Substitutions in a nanobody against FliW

The target is flagellar assembly factor FliW from a Chloroflexota bacterium: MDNTPLSDTAAPSDSTIVFPTGLVGCESWKRFLLLVDDEEELPVAVLRCLDDPDVELMVTDPNLALPEYRVDLSEADRALMQLAEDEQPQLFCTLSIDQDGSVTANLLGPLAINARARRGKQLVLADSQYSTRHLVARVSATDTCSDEGGSCSS

The starting nanobody, numbered sequentially along its chain, is: DVQLVESGGGLVQPGGSLRLSCAASGDFKFILVNGWYRQAPGKQRELVATIFAGGWTAYADSVKGRFTISRDNAKNTVYLQMNSLRPEDTAVYYCNAIVFDYSGGWVGYWGQGTLVTVSS

All structures and effects described here come from prediction of the complex, not from measurement.

The first step is Phe30→Ile/Ile98→Glu. Phe30, in CDR1, lies against target Leu42 and Pro43, and Ile98, in CDR3, against target Val103 and Ala137. The pair is predicted to weaken binding greatly, and the starting design remains the parent. The variant cannot be placed reliably on the target. A carboxylate in a nonpolar patch would be costly, but either substitution could be responsible.

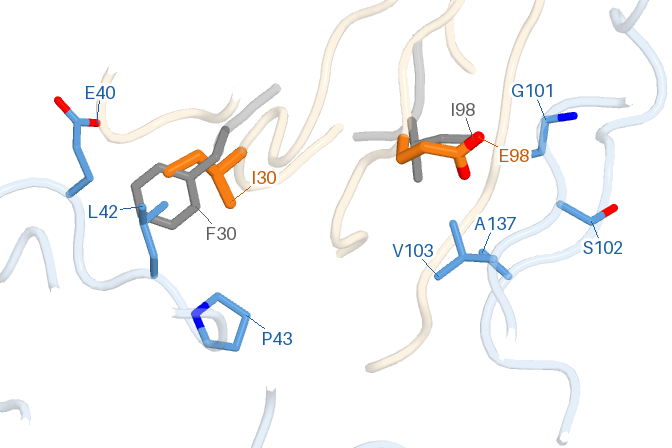
Phe30→Ile/Ile98→Glu near target Leu42, Pro43, Val103 and Ala137, with old side chains gray, new ones orange and target residues blue. These views use one predicted model apiece and draw its polar contacts as dashes; a bond that most other predictions lack is treated as absent in the text.

Asn96→Ile/Gly108→Leu changes two CDR3 residues. Asn96 grazes target Gly101, while Gly108 makes main-chain hydrogen bonds with the backbone of target Arg138 and Ser140. The result is a predicted loss, and the pair is dropped. Again no dependable binding mode emerges. A leucine may not fit where two backbones run so close, though Ile96 could also contribute.

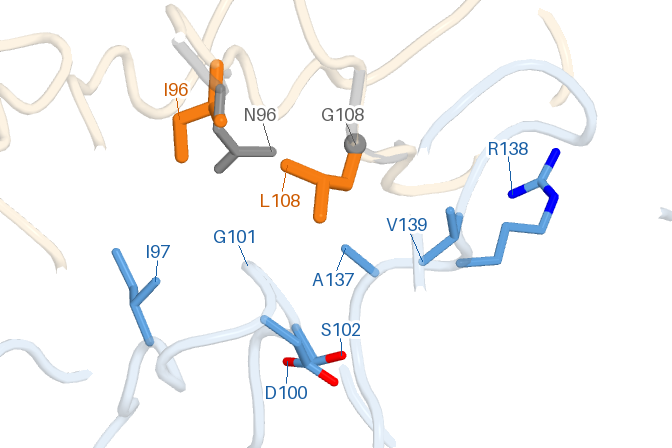
Asn96→Ile/Gly108→Leu beside target Gly101, Arg138 and Val139.

Next comes Phe100→Trp/Tyr109→Arg, also in CDR3. Phe100 rests on target Pro43, and Tyr109 only brushes target Ser140. This is predicted to strengthen binding and becomes the parent. Trp100 keeps Pro43 and reaches target Leu64, Arg109 hydrogen-bonds to Ser140, and the nanobody's Ile98 picks up target Val139. Both the broader ring and the new polar contact are plausible sources of the gain.

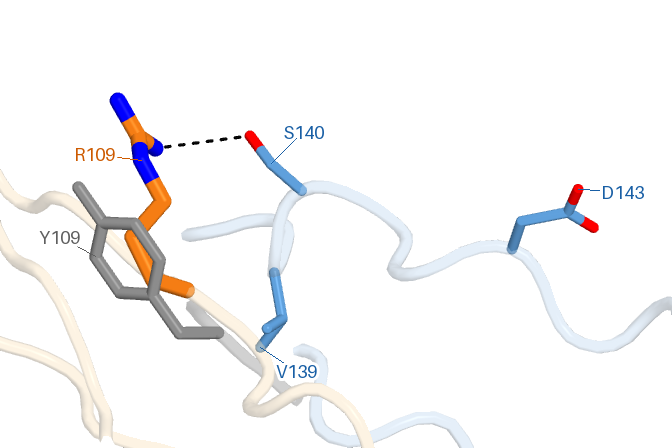
Tyr109→Arg with target Val139, Ser140 and Asp143.

Trp100→Tyr/Arg109→Thr revisits those positions, where the indole spans target Pro43 and Leu64 and the arginine bonds to target Ser140. The combination is predicted to be deleterious, so the parent stands. Tyr100 retains just a marginal contact with Leu64, Thr109 skims target Val139, and the nanobody's Gly108 loses its backbone bond to Ser140. Both replacements may simply be too short.

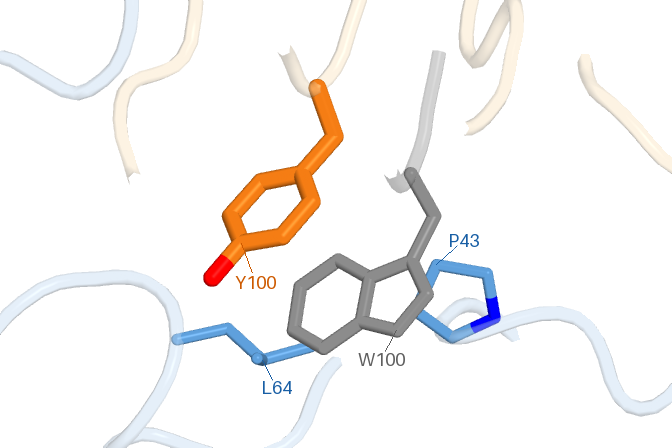
Trp100→Tyr with target Pro43 and Leu64.

In CDR2, the step is Trp56→Ile/Ala58→Lys. In the parent, Trp56 contacts target Val46 and Glu56 and hydrogen-bonds to the latter, while Ala58 has no consistent partner. There is a predicted gain, and both substitutions are carried forward. Ile56 gives up the hydrogen bond but lies against target Val46, Glu56, Leu57 and Met58. The nanobody's Ala53 and Trp106 lose touch with target Leu42 and Thr60, respectively. A compact branched side chain may suit this strand surface better. Lys58 makes no lasting contact, although a longer-range attraction to this acidic target cannot be excluded.

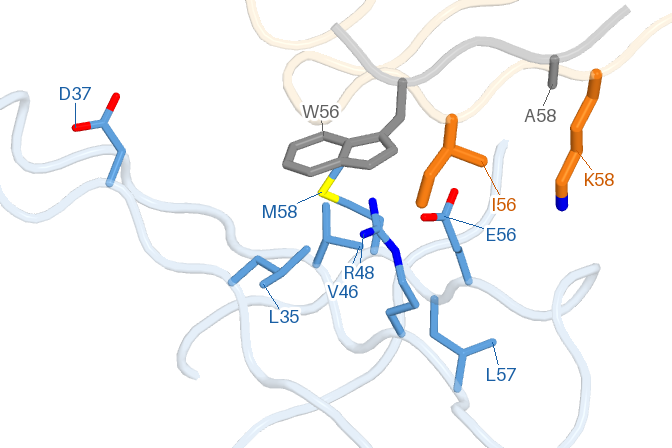
Trp56→Ile/Ala58→Lys near target Val46, Glu56, Leu57 and Met58.

Ile56→Leu/Arg109→Met replaces that isoleucine, seated on target Val46 and Glu56 through Met58, along with an arginine that now only grazes target Val139 and Ser140. Binding is predicted to weaken, and the pair is set aside. Leu56 keeps only Glu56, and Met109 brushes Val139. The nanobody's Ala53 and Trp106 recover their earlier contacts, but its Asn96 leaves Val139. The position of the branch in residue 56 may matter, though the lost charge at 109 is an equally open explanation.

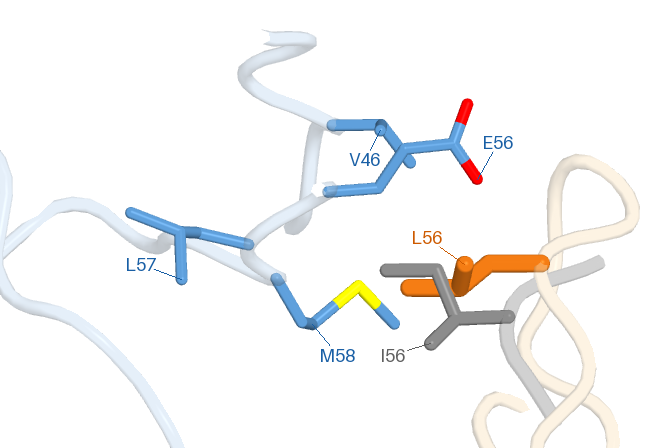
Ile56→Leu with target Val46, Glu56, Leu57 and Met58.

Trp100→Phe, on its own, restores the original residue in place of the indole bridging target Pro43 and Leu64. It gives a predicted loss, so Trp100 stays. Phe100 hardly reaches Leu64, and in CDR1, Phe30 loses target Glu40 and Leu32 loses Pro43. Together with the tyrosine variant, this suggests that a single ring is too small to cover the site.

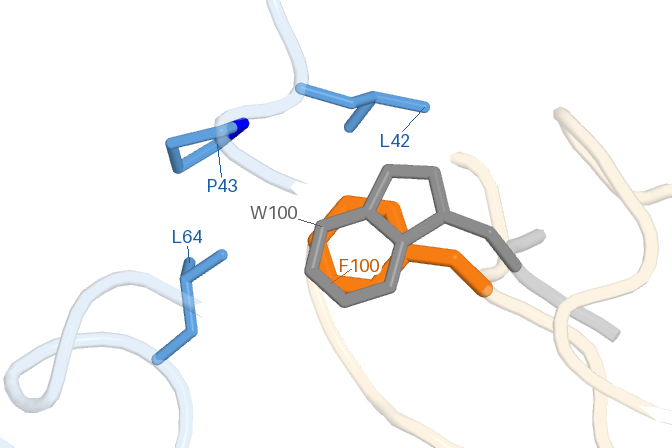
Trp100→Phe with target Leu42, Pro43 and Leu64.

Gly54→Tyr puts a side chain on a CDR2 residue that makes only slight contact with target Val46. It is predicted to be beneficial and joins the parent. Tyr54 settles among target Val36, Asp37, Leu42, Val44, Ala45 and Val46, and hydrogen-bonds to the backbone of Asp37 and Val44. The ring probably fills a vacant, largely nonpolar site while the hydroxyl finds main-chain partners. The nanobody's Trp110 also gains a bond to the backbone of target Val139. These benefits seem to outweigh Ile56 leaving target Met58 and the nanobody's Asp1 approaching the like-charged target Asp143.

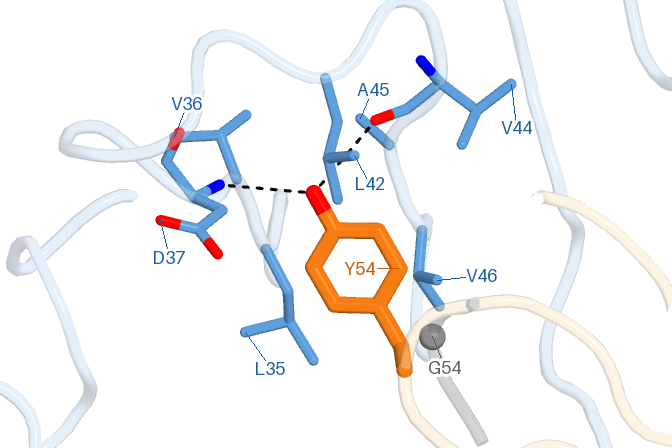
Gly54→Tyr among target Val36, Asp37, Leu42, Val44, Ala45 and Val46.

The following step is Phe30→Asn/Thr50→Arg. Phe30 now covers the target loop from Glu40 to Pro43, and Thr50, in CDR2, lightly touches target Ile97. The predicted loss is large, and the parent is unchanged. Asn30 holds only Leu42, Arg50 presses against Ile97, and the nanobody's Trp106 loses a hydrogen bond to the backbone of target Leu64. Both substitutions put strongly polar groups by nonpolar surface, so either could be costly.

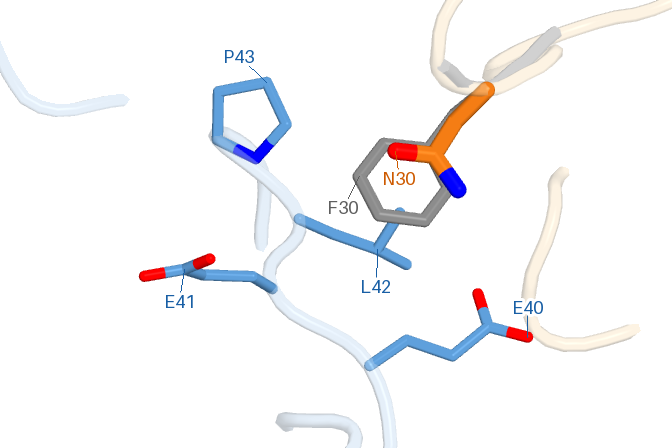
Phe30→Asn with target Glu40, Glu41, Leu42 and Pro43.

Lys29→Trp/Thr50→Arg combines the same substitution beside target Ile97 with one at a CDR1 lysine that has no persistent target contact. This is predicted to be strongly deleterious and is not kept. Trp29 finds no stable partner, and Arg50 again meets Ile97. The nanobody's Tyr37 loses target Gly101, while its Asn96 contact and Trp110 hydrogen bond to target Val139 disappear. The arginine may be crowding this side of the interface, but the pair cannot establish that.

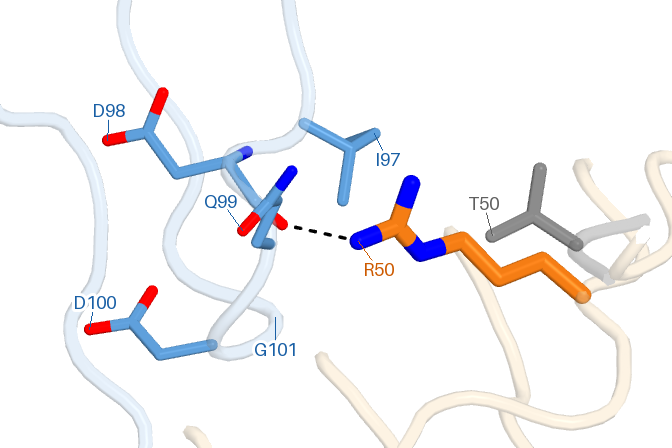
Thr50→Arg beside the target segment from Ile97 to Gly101.

Phe30→Asn/Trp106→Phe alters two aromatics. Phe30 lies along target Glu40 to Pro43, while Trp106, in CDR3, contacts target Val44, Val136 and Ala137 and bonds to the backbone of target Leu64. Predicted binding falls sharply, and the variant is discarded. Asn30 only skims Glu41 and Leu42, and Phe106 keeps Val44 and Val136 without Ala137 or the hydrogen bond. The nanobody's Tyr54 loses Leu42, and its Leu32 shifts from Pro43 to Val44 and target Met58. A new contact from nanobody Tyr102 to Glu41 apparently does not offset the lost aromatic surface.

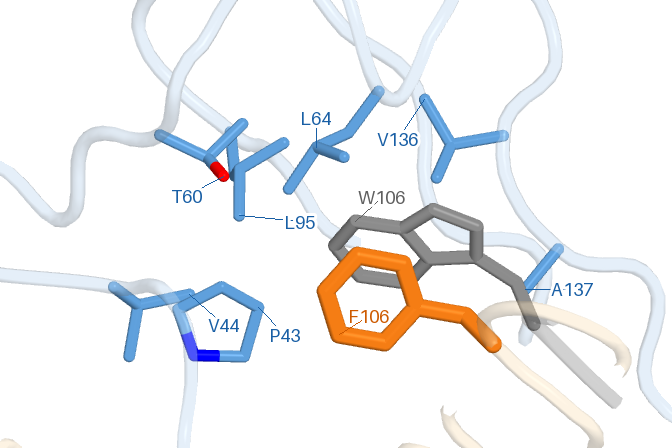
Trp106→Phe with target Val44, Leu64, Val136 and Ala137.

Phe30→Asn is then made alone, removing the ring from target Glu40 to Pro43. It is predicted to weaken binding greatly, so Phe30 is retained. Asn30 is left with a glancing contact to Leu42, the nanobody's Leu32 trades Pro43 for target Val44, and its Tyr54 loses Leu42. The phenylalanine seems both to cover the loop and to hold its neighbours in place. This substitution could by itself explain the large predicted losses in both pairs that contained it.

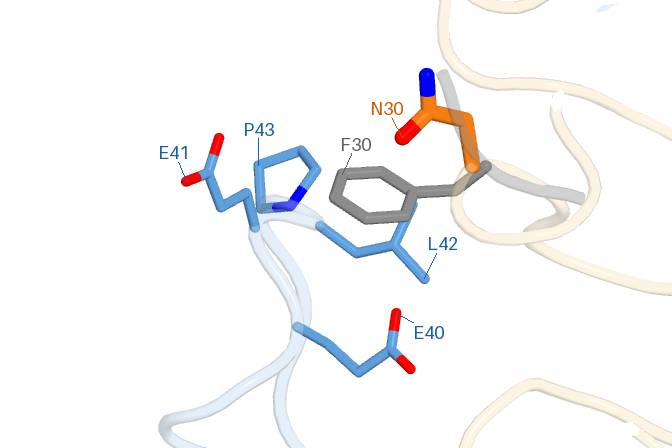
Phe30→Asn against the target loop from Glu40 to Pro43.

In Tyr54→Asn/Trp106→Leu, the outgoing tyrosine occupies the site between target Val36 and Val46, and the tryptophan lies on target Val44, Val136 and Ala137 with its bond to target Leu64. A large predicted loss follows, leaving the parent in place. Asn54 touches only target Met58, and Leu106 touches Leu64 and Ala137. Neither reproduces the backbone hydrogen bonds, and the nanobody's Trp110 loses its own to target Val139. Both sites are probably underfilled, though their shares cannot be separated.

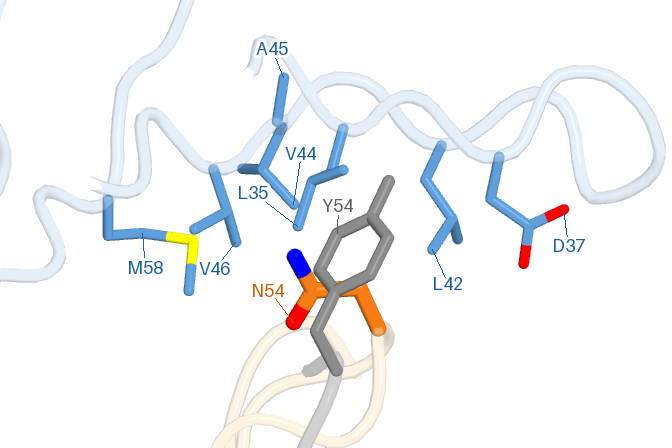
Tyr54→Asn with target Asp37, Leu42, Val44, Val46 and Met58.

Tyr54→Asn/Gly108→Phe again takes the tyrosine from its bonds with target Asp37 and Val44, and also replaces the glycine whose main chain pairs with target Ser140. The effect is predicted to be strongly deleterious, and neither is adopted. The variant has no well-defined position on the target, so its contacts cannot be read. Both variants with a bulky residue 108 behave this way, which hints at a need for glycine, but each carries a second substitution.

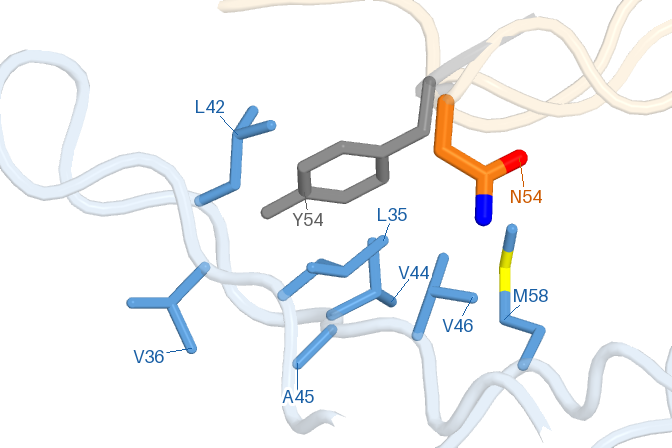
Tyr54→Asn, with the variant overlaid on the parent's pose, near target Val36, Leu42, Val44 and Val46.

Trp106→Phe by itself replaces the indole that contacts target Val44, Val136 and Ala137 and bonds to the Leu64 backbone. It yields a predicted loss and is dropped. Phe106 keeps only Val136, and the nanobody's Phe30 and Leu32 lose target Glu40 and Pro43, respectively. Phenylalanine is smaller and has no ring NH to donate, and both differences probably count.

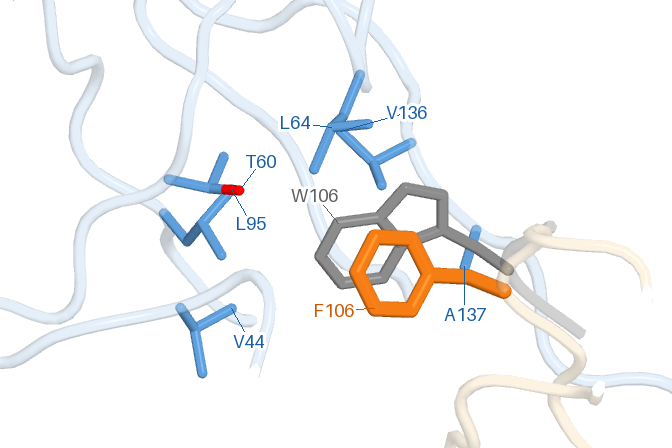
Trp106→Phe among target Val44, Leu64, Val136 and Ala137.

Lys29→Trp, now alone, changes the CDR1 residue that has no regular partner on the target. Binding is predicted to weaken, so the lysine stays. This time Trp29 lies against target Glu41, Leu42 and Pro43, while the nanobody's Phe30 shifts from target Glu40 to Val44 and its Leu32 from Pro43 to target Val103. The added contacts do not explain the loss. The indole may disturb a good CDR1 arrangement, or the positive charge may be useful near the acidic loop.

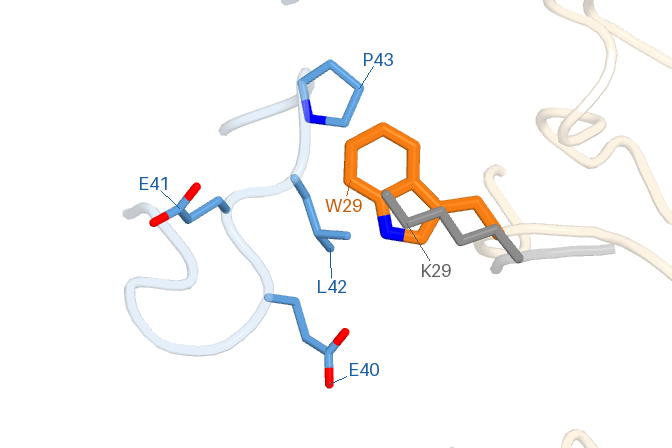
Lys29→Trp with target Glu40, Glu41, Leu42 and Pro43.

Ile98→Val trims one carbon from the CDR3 side chain touching target Val103 and Ala137. The change is predicted to be deleterious and is not carried forward. Val98 keeps Val103 but no longer reaches Ala137, and the nanobody's Trp106 loses target Val44. Its Arg109 and Trp110 gain target Thr142 and Ala141, respectively, yet these do not appear to compensate for a looser fit at the centre.

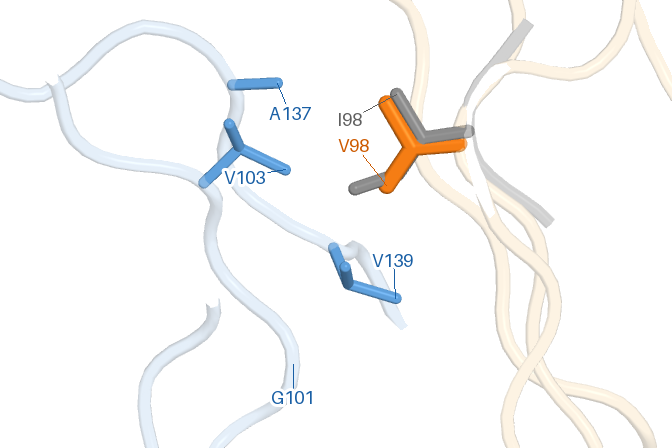
Ile98→Val with target Gly101, Val103, Ala137 and Val139.

Thr50→Arg, made singly, lengthens the CDR2 residue that grazes target Ile97. The outcome is a predicted loss, and Thr50 is kept. Arg50 makes fuller contact with Ile97 but forms no salt bridge, and the nanobody's Asn96 loses target Val139 while its Trp106 gains target Thr60. An unpaired charge beside a hydrophobic residue is a likely cost. The loss is smaller than in either pair containing Arg50, suggesting that the accompanying substitutions added to it.

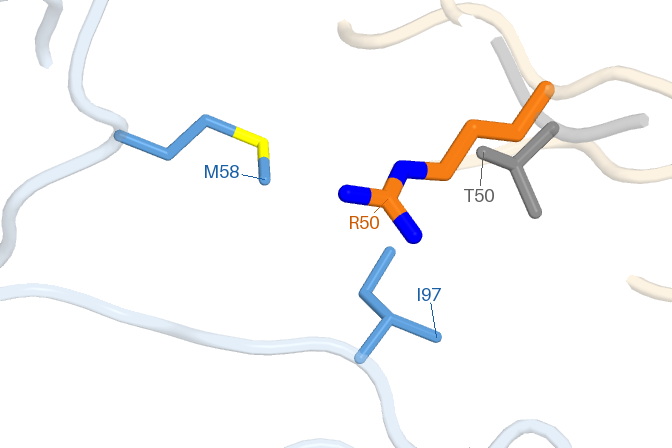
Thr50→Arg with target Met58 and Ile97.

The best design overall is the parent established by Gly54→Tyr, carrying Gly54→Tyr/Trp56→Ile/Ala58→Lys/Phe100→Trp/Tyr109→Arg. It is predicted to bind much more strongly than the start, with moderate confidence in the modelled interface. Its sequence is: DVQLVESGGGLVQPGGSLRLSCAASGDFKFILVNGWYRQAPGKQRELVATIFAYGITKYADSVKGRFTISRDNAKNTVYLQMNSLRPEDTAVYYCNAIVWDYSGGWVGRWGQGTLVTVSS

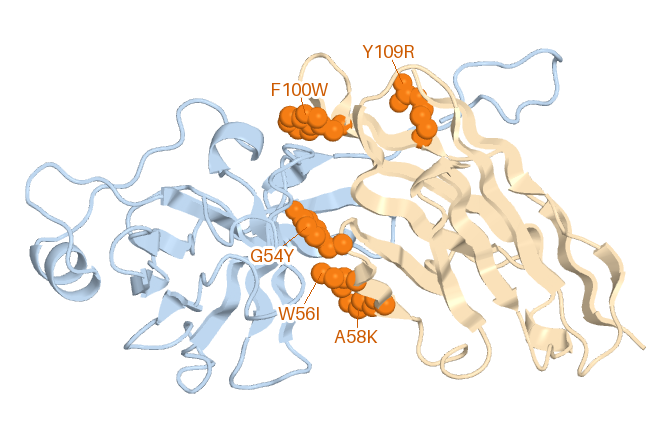
The final complex, with the target pale blue, the nanobody pale orange and side chains that differ from the start as orange spheres.

Against FliW, the predictions favor aromatic side chains gathered around the target's Glu40 to Val46 stretch. On the nanobody, Phe30 covers target Leu42 and Pro43, and Tyr54 fills the neighbouring site while bonding to the backbone of target Asp37 and Val44. Trp100 spans target Pro43 and Leu64, and Trp106 lies on target Val44, Val136 and Ala137 while bonding to the Leu64 backbone. Single substitutions support all four choices. Isoleucine is preferred to valine at nanobody position 98, against target Val103 and Ala137.

The predictions also lean toward Ile56 against target Val46 and Glu56, and toward Gly108, whose main chain, like that of Trp110, pairs with target Ser140. The evidence for Ile56, Gly108, Lys58 and Arg109 comes only from paired substitutions, and Trp110 was never varied. They disfavor a small polar residue at nanobody position 30, smaller rings at 100 and 106, arginine at 50 and tryptophan at 29. Extra bulk is predicted to help where it fills vacant surface and finds hydrogen-bond partners, but added contact alone is no guarantee of a gain.